Student: The target is a ubiquitin-like domain-containing protein: MILVDIYVPSFDKEYDFHLDEKTPISILLEEITEMISQKEQCDMKGNLSELMLCSYESREILTNTKTLKECNVITGSRLLLL

The starting nanobody, numbered sequentially along its chain, is: QVQLQESGGGLVQAGGSLRLSCAASGRTSNIFLMGWFRQAPGTEREFVAAILLSTDSTYYADSVKGRFTISIDKAKNTVYLQMNSLKPEDTAVYYCAAFVSDSGSRPKDYWGQGTQVTVSS

In silico complex, binder last:
Amino acid sequence: MILVDIYVPSFDKEYDFHLDEKTPISILLEEITEMISQKEQCDMKGNLSELMLCSYESREILTNTKTLKECNVITGSRLLLL
Amino acid sequence: QVQLQESGGGLVQAGGSLRLSCAASGRTSNIFLMGWFRQAPGTEREFVAAILLSTDSTYYADSVKGRFTISIDKAKNTVYLQMNSLKPEDTAVYYCAAFVSDSGSRPKDYWGQGTQVTVSS
Repeated sequence: MILVDIYVPSFDKEYDFHLDEKTPISILLEEITEMISQKEQCDMKGNLSELMLCSYESREILTNTKTLKECNVITGSRLLLL
Repeated sequence: QVQLQESGGGLVQAGGSLRLSCAASGRTSNIFLMGWFRQAPGTEREFVAAILLSTDSTYYADSVKGRFTISIDKAKNTVYLQMNSLKPEDTAVYYCAAFVSDSGSRPKDYWGQGTQVTVSS
């Protein structure tokens, strides 16, 4: 489990998540969008495959079939969800 | 600090075209991603398009694919959004955003003031 900060421009909010760094990002996106949708009381996703998770540290869009560990994401990393 | 100045919005008939511009100034060297978002009254901000500055790779929301094109003039630090085949559903305030990779205490994102696009039927 790692602690990351995720900025979501659509809501202009940052969220802290404890995420399993060994779980594929595609699966984590399901968890992240469900948690944010509950908190904001609206459906943030139309299509999960359109969502892109980006790293401020690596300056890249992370490949959804990889894990956060494979992308060198660690506790304290800052991510961007588009 | 980064400042973003949007221009190019306006009123256009359905099926028409507009080109938006976003000029970035200030400390632009750490910008890694620039993009466009839009917001209609009573809705959340919606992702429209982005360009990754390292590779010039472009990304689009499904609602605009095939109609909108994002591009960049790196010499001018200016991002463009060419909007073709406009629909009334495209009516919104369009915001330019810049996302900055910075390990310091500075904010990681900057937004322009927005430019109104109105598409009449």

Tutor: However plausible, the structures and binding effects here are only computed predictions, not measurements.

Student: The binder's F99, in CDR3, rests against target Y7, P9 and L80. Will F99->V let it engage the target more strongly?

Tutor: No, far less strongly, by prediction. Valine keeps target L80 and meets Y56, but loses Y7 and P9. It is probably too small to span the patch that the ring covers. The starting design remains the parent sequence.

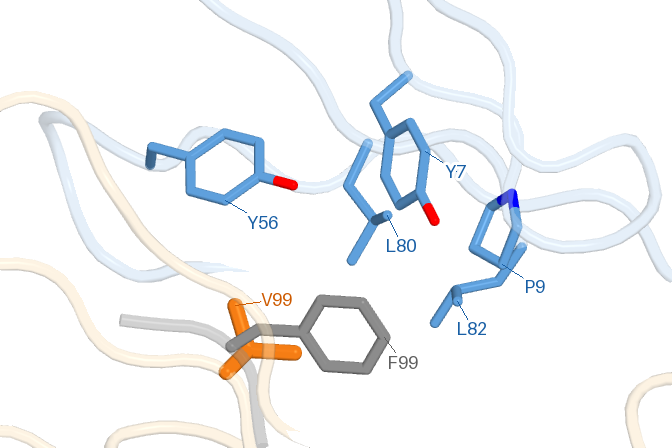
F99->V near target Y7, P9, Y56 and L80, with the old side chain gray, the new one orange and target residues blue. Each close-up shows one of several predicted models, with close polar atoms joined by dashes; some don't hold up in repeat predictions, and the text doesn't count them.

Student: In CDR1, F32 lies against target Y56 and R59. Would F32->T be worth keeping for binding purposes?

Tutor: No, predicted binding declines sharply. The variant has no reliably modelled pose, so its contacts are unknown. A small polar side chain plausibly cannot replace a ring's broad contact with tyrosine and arginine.

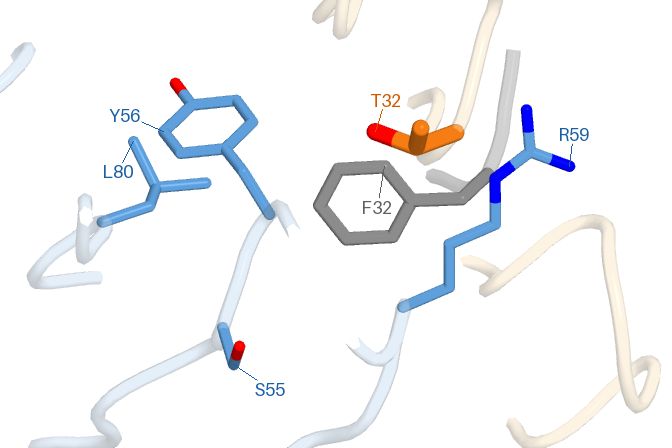
F32->T near target Y56 and R59.

Student: P107, in CDR3, has no consistent contact with the target. What verdict would you give P107->N?

Tutor: Favourable; predicted binding goes up. Asparagine makes no consistent contact either, so contacts don't explain the gain, though removing proline might let the loop settle differently. This variant becomes the parent sequence.

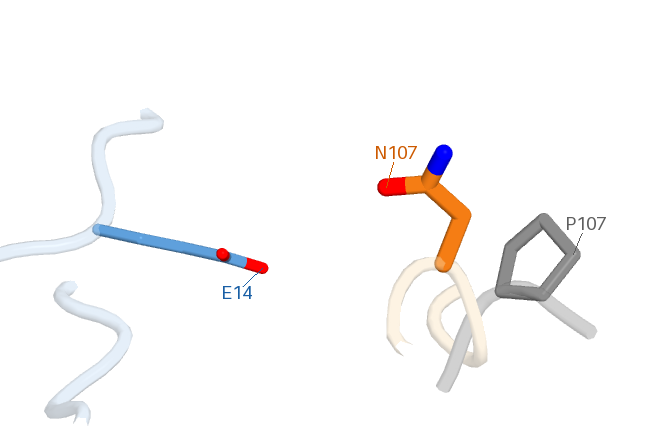
P107->N near target E14.

Student: In this parent sequence, CDR3's D109 touches target Y7 and hydrogen-bonds to Y56. Briefly: D109->F and binding?

Tutor: Little predicted effect, so it is not kept. Phenylalanine touches target Y7 without the Y56 hydrogen bond, and binder F37 loses target L82. Shedding a charge may roughly offset those losses.

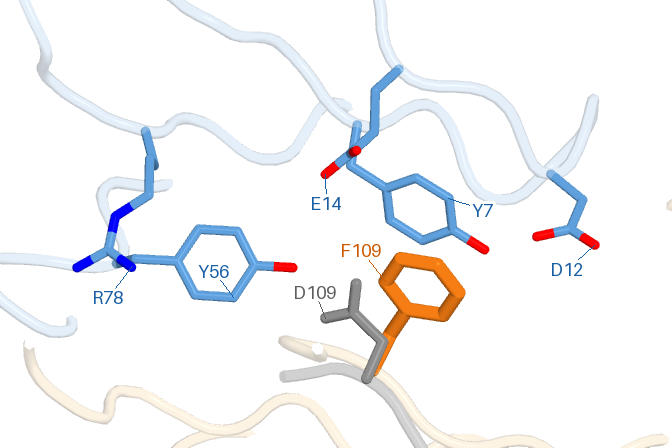
D109->F near target Y7, D12, E14 and Y56.

Student: Take the same aspartate, with its contacts to target Y7 and Y56. Say whether D109->N raises binding.

Tutor: It does in the predictions, and it joins the parent sequence. Asparagine preserves both interactions, while binder N107 now reaches target R78. The likely advantage is keeping the hydrogen bond without a negative charge near the target's acidic D12 and E14.

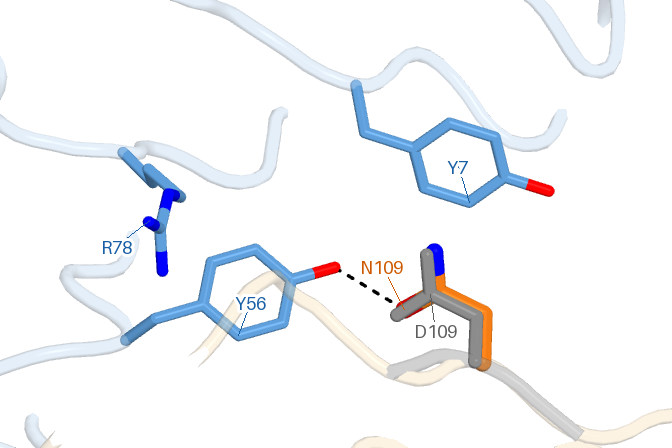
D109->N near target Y7, Y56 and R78.

Student: CDR1's N30 hydrogen-bonds to target R59, while CDR3's D102 has no stable target contact. Claim: the variant with N30->G and D102->P binds better than the parent sequence. Agree or disagree?

Tutor: Agree, it is predicted to bind better, and both are carried forward. G30 gives up the hydrogen bond, while P102 settles against target Y56 and R78. Binder K108 replaces N107 against those two residues and forms a salt bridge with target E14. Proline may steady CDR3 in a useful shape, but neither substitution can be credited alone.

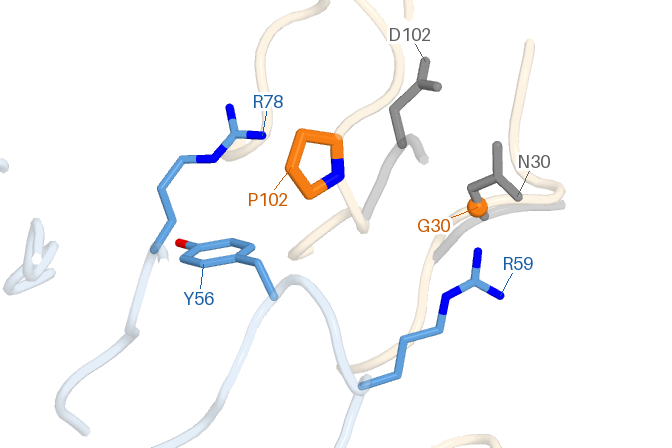
D102->P and N30->G near target Y56, R59 and R78.

Student: Binder N109 now touches target Y7 and hydrogen-bonds to Y56. Will N109->F let the binder engage more strongly?

Tutor: No, the prediction is less strongly. The ring keeps target Y7 but cannot form that hydrogen bond. Binder K108 gains a salt bridge to target D5 and a backbone hydrogen bond to Y56, apparently without compensating. Phenylalanine matched aspartate earlier, but neutral, polar asparagine sets a higher bar.

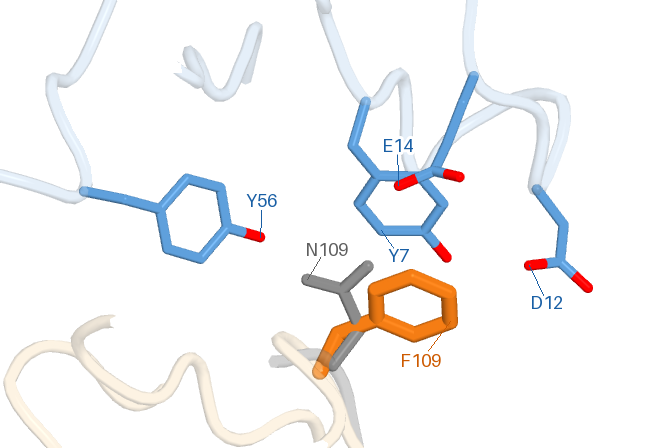
N109->F near target Y7, D12, E14 and Y56.

Student: Binder F32 meets target Y56 and R59, and F99 covers Y7, P9 and L80. Would F32->L with F99->L be worth keeping?

Tutor: No, computed binding declines steeply. L32 retains its target partners and adds C54, but L99 holds only L80. Binder K108 loses target E14 and Y56, although new contacts appear in CDR2 and at G104. Leucine may be a poor stand-in for a flat ring, but the blame cannot be divided between the two positions.

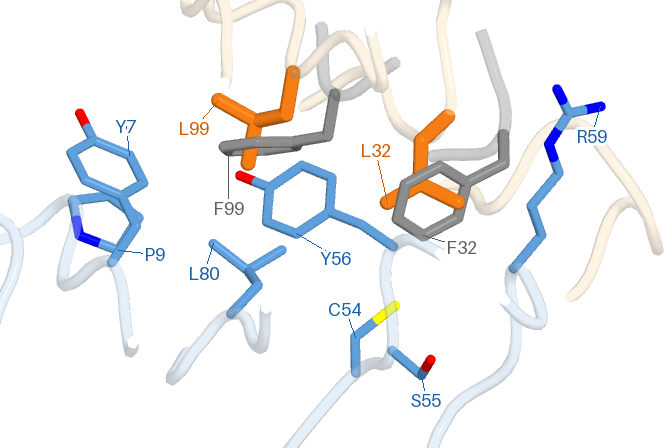
F99->L and F32->L near target Y7, P9, C54, Y56, R59 and L80.

Student: L52, in CDR2, only grazes target R59. What is your verdict on L52->I?

Tutor: Neutral; predicted binding is flat, and L52 stays. Isoleucine grazes the same arginine, and binder F32 picks up target C54. Reshaping a side chain so lightly involved probably matters little.

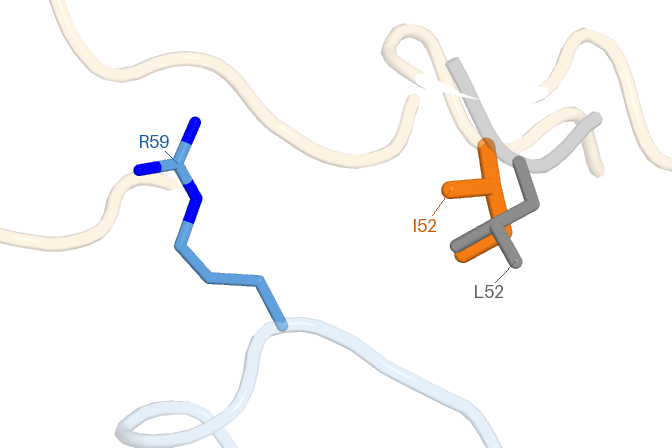
L52->I near target R59.

Student: The binder's Y59, also in CDR2, sits against target M52 and I61. Briefly: Y59->N and binding?

Tutor: Essentially no predicted effect, so the parent sequence stands. Asparagine keeps target M52 and loses I61, while framework E44 gains target C42. The tyrosine's hydrophobic contact seems to contribute little.

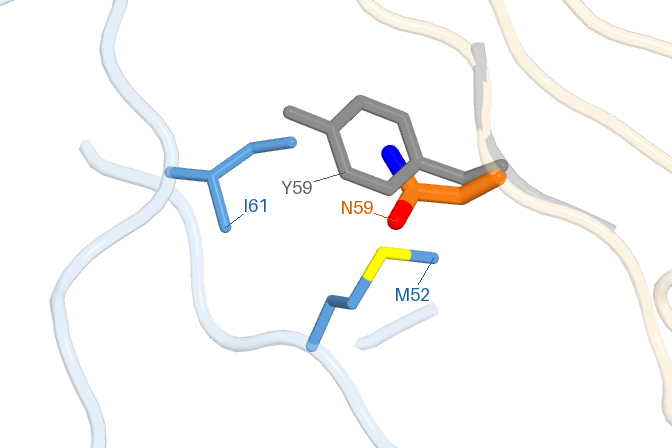
Y59->N near target M52 and I61.

Student: Alongside that tyrosine, consider CDR3's S101, which hydrogen-bonds to the backbone of target Y56 and touches R59. Say whether Y59->G with S101->T raises binding.

Tutor: It doesn't; modelled binding is flat, and neither is kept. G59 merely brushes target M52. T101 retains the backbone bond, leans on target Y56 and hydrogen-bonds to R59. Binder L52 also reaches target I61, and K65 forms a salt bridge with target E50. Both substitutions may be harmless, or gains may cancel a loss.

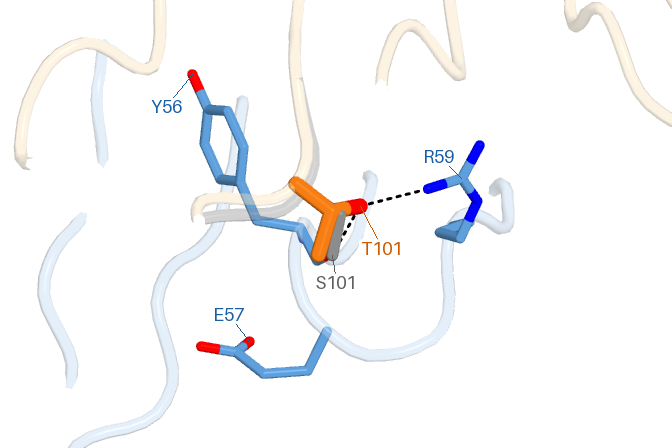
S101->T near target Y56, E57 and R59.

Student: CDR1's L33 contacts target L82, and CDR3's V100 just skims target Y56. Claim: L33->Y with V100->A gives a better binder. Agree or disagree?

Tutor: Disagree; it is predicted to bind far worse. Y33 keeps target L82 and adds C54 and I61, while A100 still skims Y56. These contacts don't explain the drop. Tyrosine might crowd the interface, or alanine might weaken support for CDR3, and this trial cannot distinguish the two.

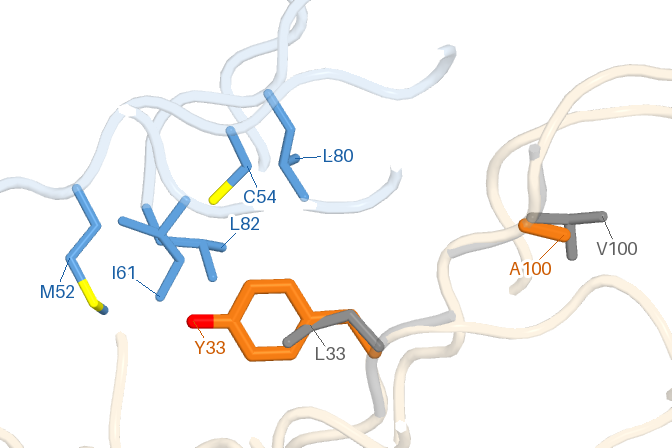
L33->Y and V100->A near target M52, C54, I61, L80 and L82.

Student: Back to binder Y59, against target M52 and I61. Will Y59->P let the binder engage more strongly?

Tutor: No, about as strongly in the predictions, so tyrosine stays. Proline touches both target residues despite its very different shape, which again suggests an undemanding position.

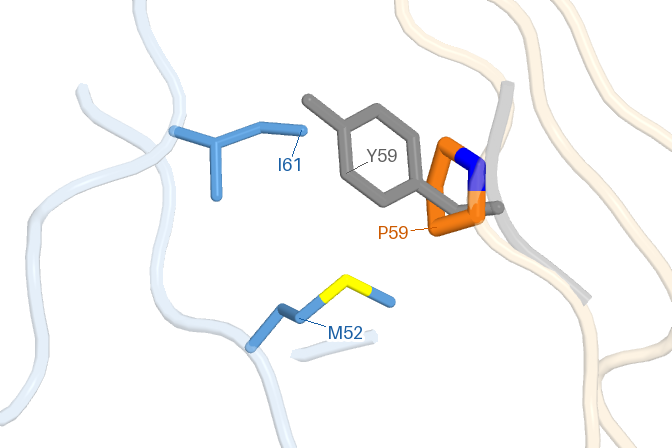
Y59->P near target M52 and I61.

Student: Binder F32 has target Y56 and R59 as its partners. If F32->D were adopted, would it be worth keeping?

Tutor: No, predicted binding falls a long way. Aspartate forms a salt bridge with target R59 but loses Y56. Binder S101 also loses target R59, and K108 loses E14 and Y56. As with threonine, the result suggests that the ring's broad surface matters here, and pairing charges does not replace it.

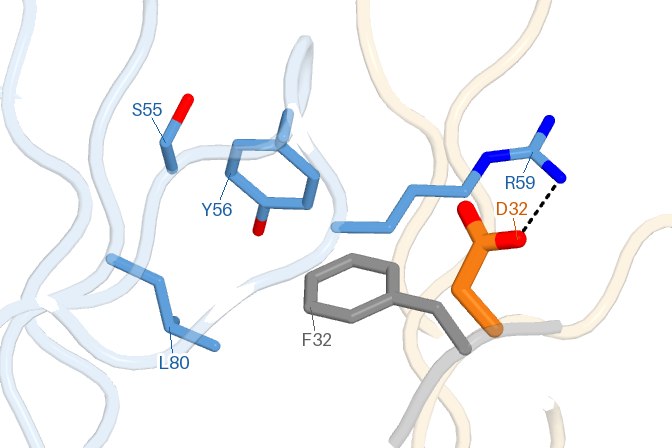
F32->D near target Y56 and R59.

Student: In CDR3, F99 covers target Y7, P9 and L80, and P102 meets Y56 and R78. What verdict would you give F99->M with P102->Q?

Tutor: Unfavourable; computed binding goes down. Methionine keeps target Y7 and L80 but misses P9, and Q102 finds no lasting contact. Binder K108 loses its salt bridge to target E14, though F32 gains C54. Poorer coverage of the patch, a looser loop or both could be responsible.

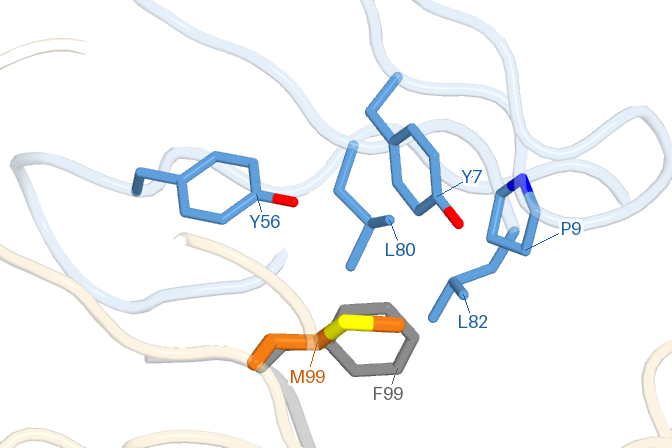
F99->M near target Y7, P9 and L80.

Student: Binder N109 still has its contact with target Y7 and its hydrogen bond to Y56. Briefly: N109->V and binding?

Tutor: It is predicted to impair it. Valine touches target Y7 but cannot make the hydrogen bond. Binder K108 gains a salt bridge to target D5, while framework R45 loses its packing against target S10. Both nonpolar replacements for asparagine fall short, which points to the value of its amide.

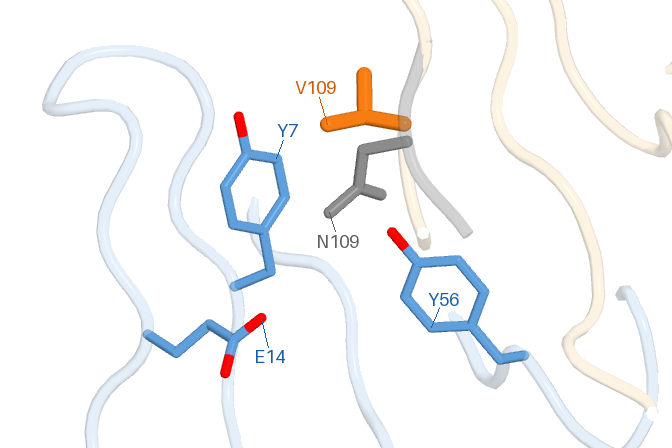
N109->V near target Y7, E14 and Y56.

Student: Consider binder Y59 again, beside target M52 and I61. Say whether Y59->F raises binding.

Tutor: It doesn't; predicted binding is level, and the parent sequence is unchanged. Phenylalanine keeps both contacts, and binder K108 gains a salt bridge to target D5. The tyrosine's hydroxyl appears dispensable.

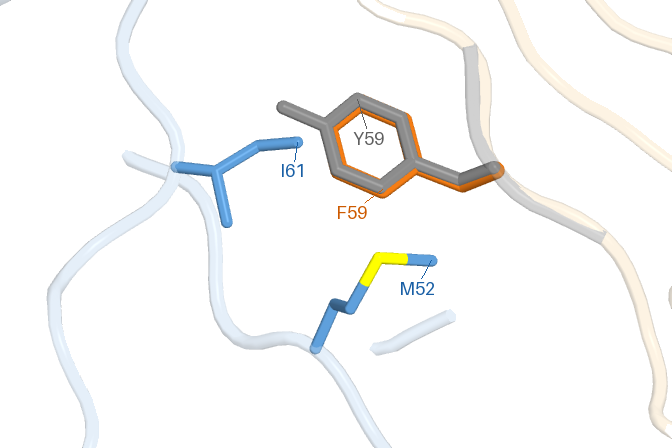
Y59->F near target M52 and I61.

Student: Binder F99 spans target Y7, P9 and L80. Claim: the F99->I variant binds better than the parent sequence. Agree or disagree?

Tutor: Disagree; it is expected to bind worse. Like valine, isoleucine touches target Y56 and L80 and loses Y7 and P9, while binder F32 gains C54. The drop is smaller than valine's, though from a different parent sequence. Every replacement tried here loses target P9, so the ring's reach probably matters beyond simple hydrophobicity.

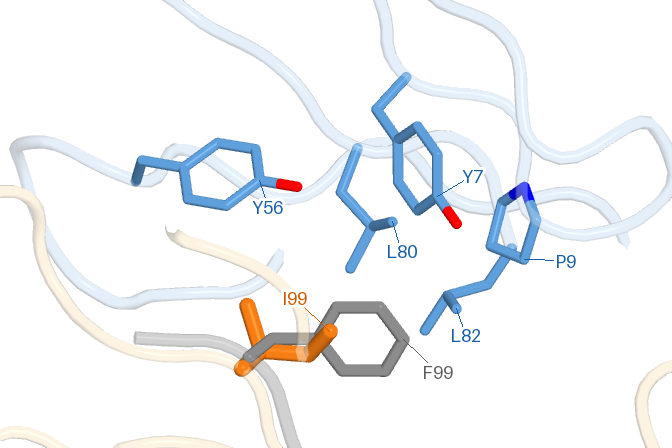
F99->I near target Y7, P9, Y56 and L80.

Student: Which design comes out best overall?

Tutor: The one carrying N30->G, D102->P, P107->N and D109->N. It is predicted to bind far better than the starting design, with a confidently modelled interface: QVQLQESGGGLVQAGGSLRLSCAASGRTSGIFLMGWFRQAPGTEREFVAAILLSTDSTYYADSVKGRFTISIDKAKNTVYLQMNSLKPEDTAVYYCAAFVSPSGSRNKNYWGQGTQVTVSS

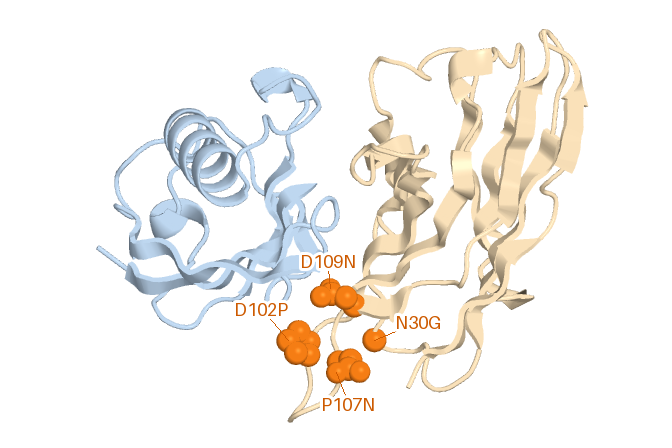
The whole final complex, with the target pale blue, the binder pale orange and the side chains that differ from the start as orange spheres.

Student: So what does this target want from a binder?

Tutor: The predictions favor two aromatic anchors: binder F99 across target Y7, P9 and L80, and binder F32 against target Y56 and R59. At binder position 109 they favor a neutral amide that hydrogen-bonds to target Y56. They also favor N107, for unclear reasons, and the combination of G30 and P102, with which binder K108 reaches target E14.

Framework residues complete the modelled interface, with binder F37 and W111 on target P9, and F47 on target M52 and L82, although no trial varies them. Binder position 59 tolerates very different side chains, and position 52 accepts isoleucine, without predicted gain at either.

The predictions argue against aliphatic replacements at binder position 99, small polar or acidic ones at 32, nonpolar or acidic ones at 109, and L33->Y together with V100->A. An extra contact or salt bridge is not enough to justify a substitution, especially one that gives up either ring.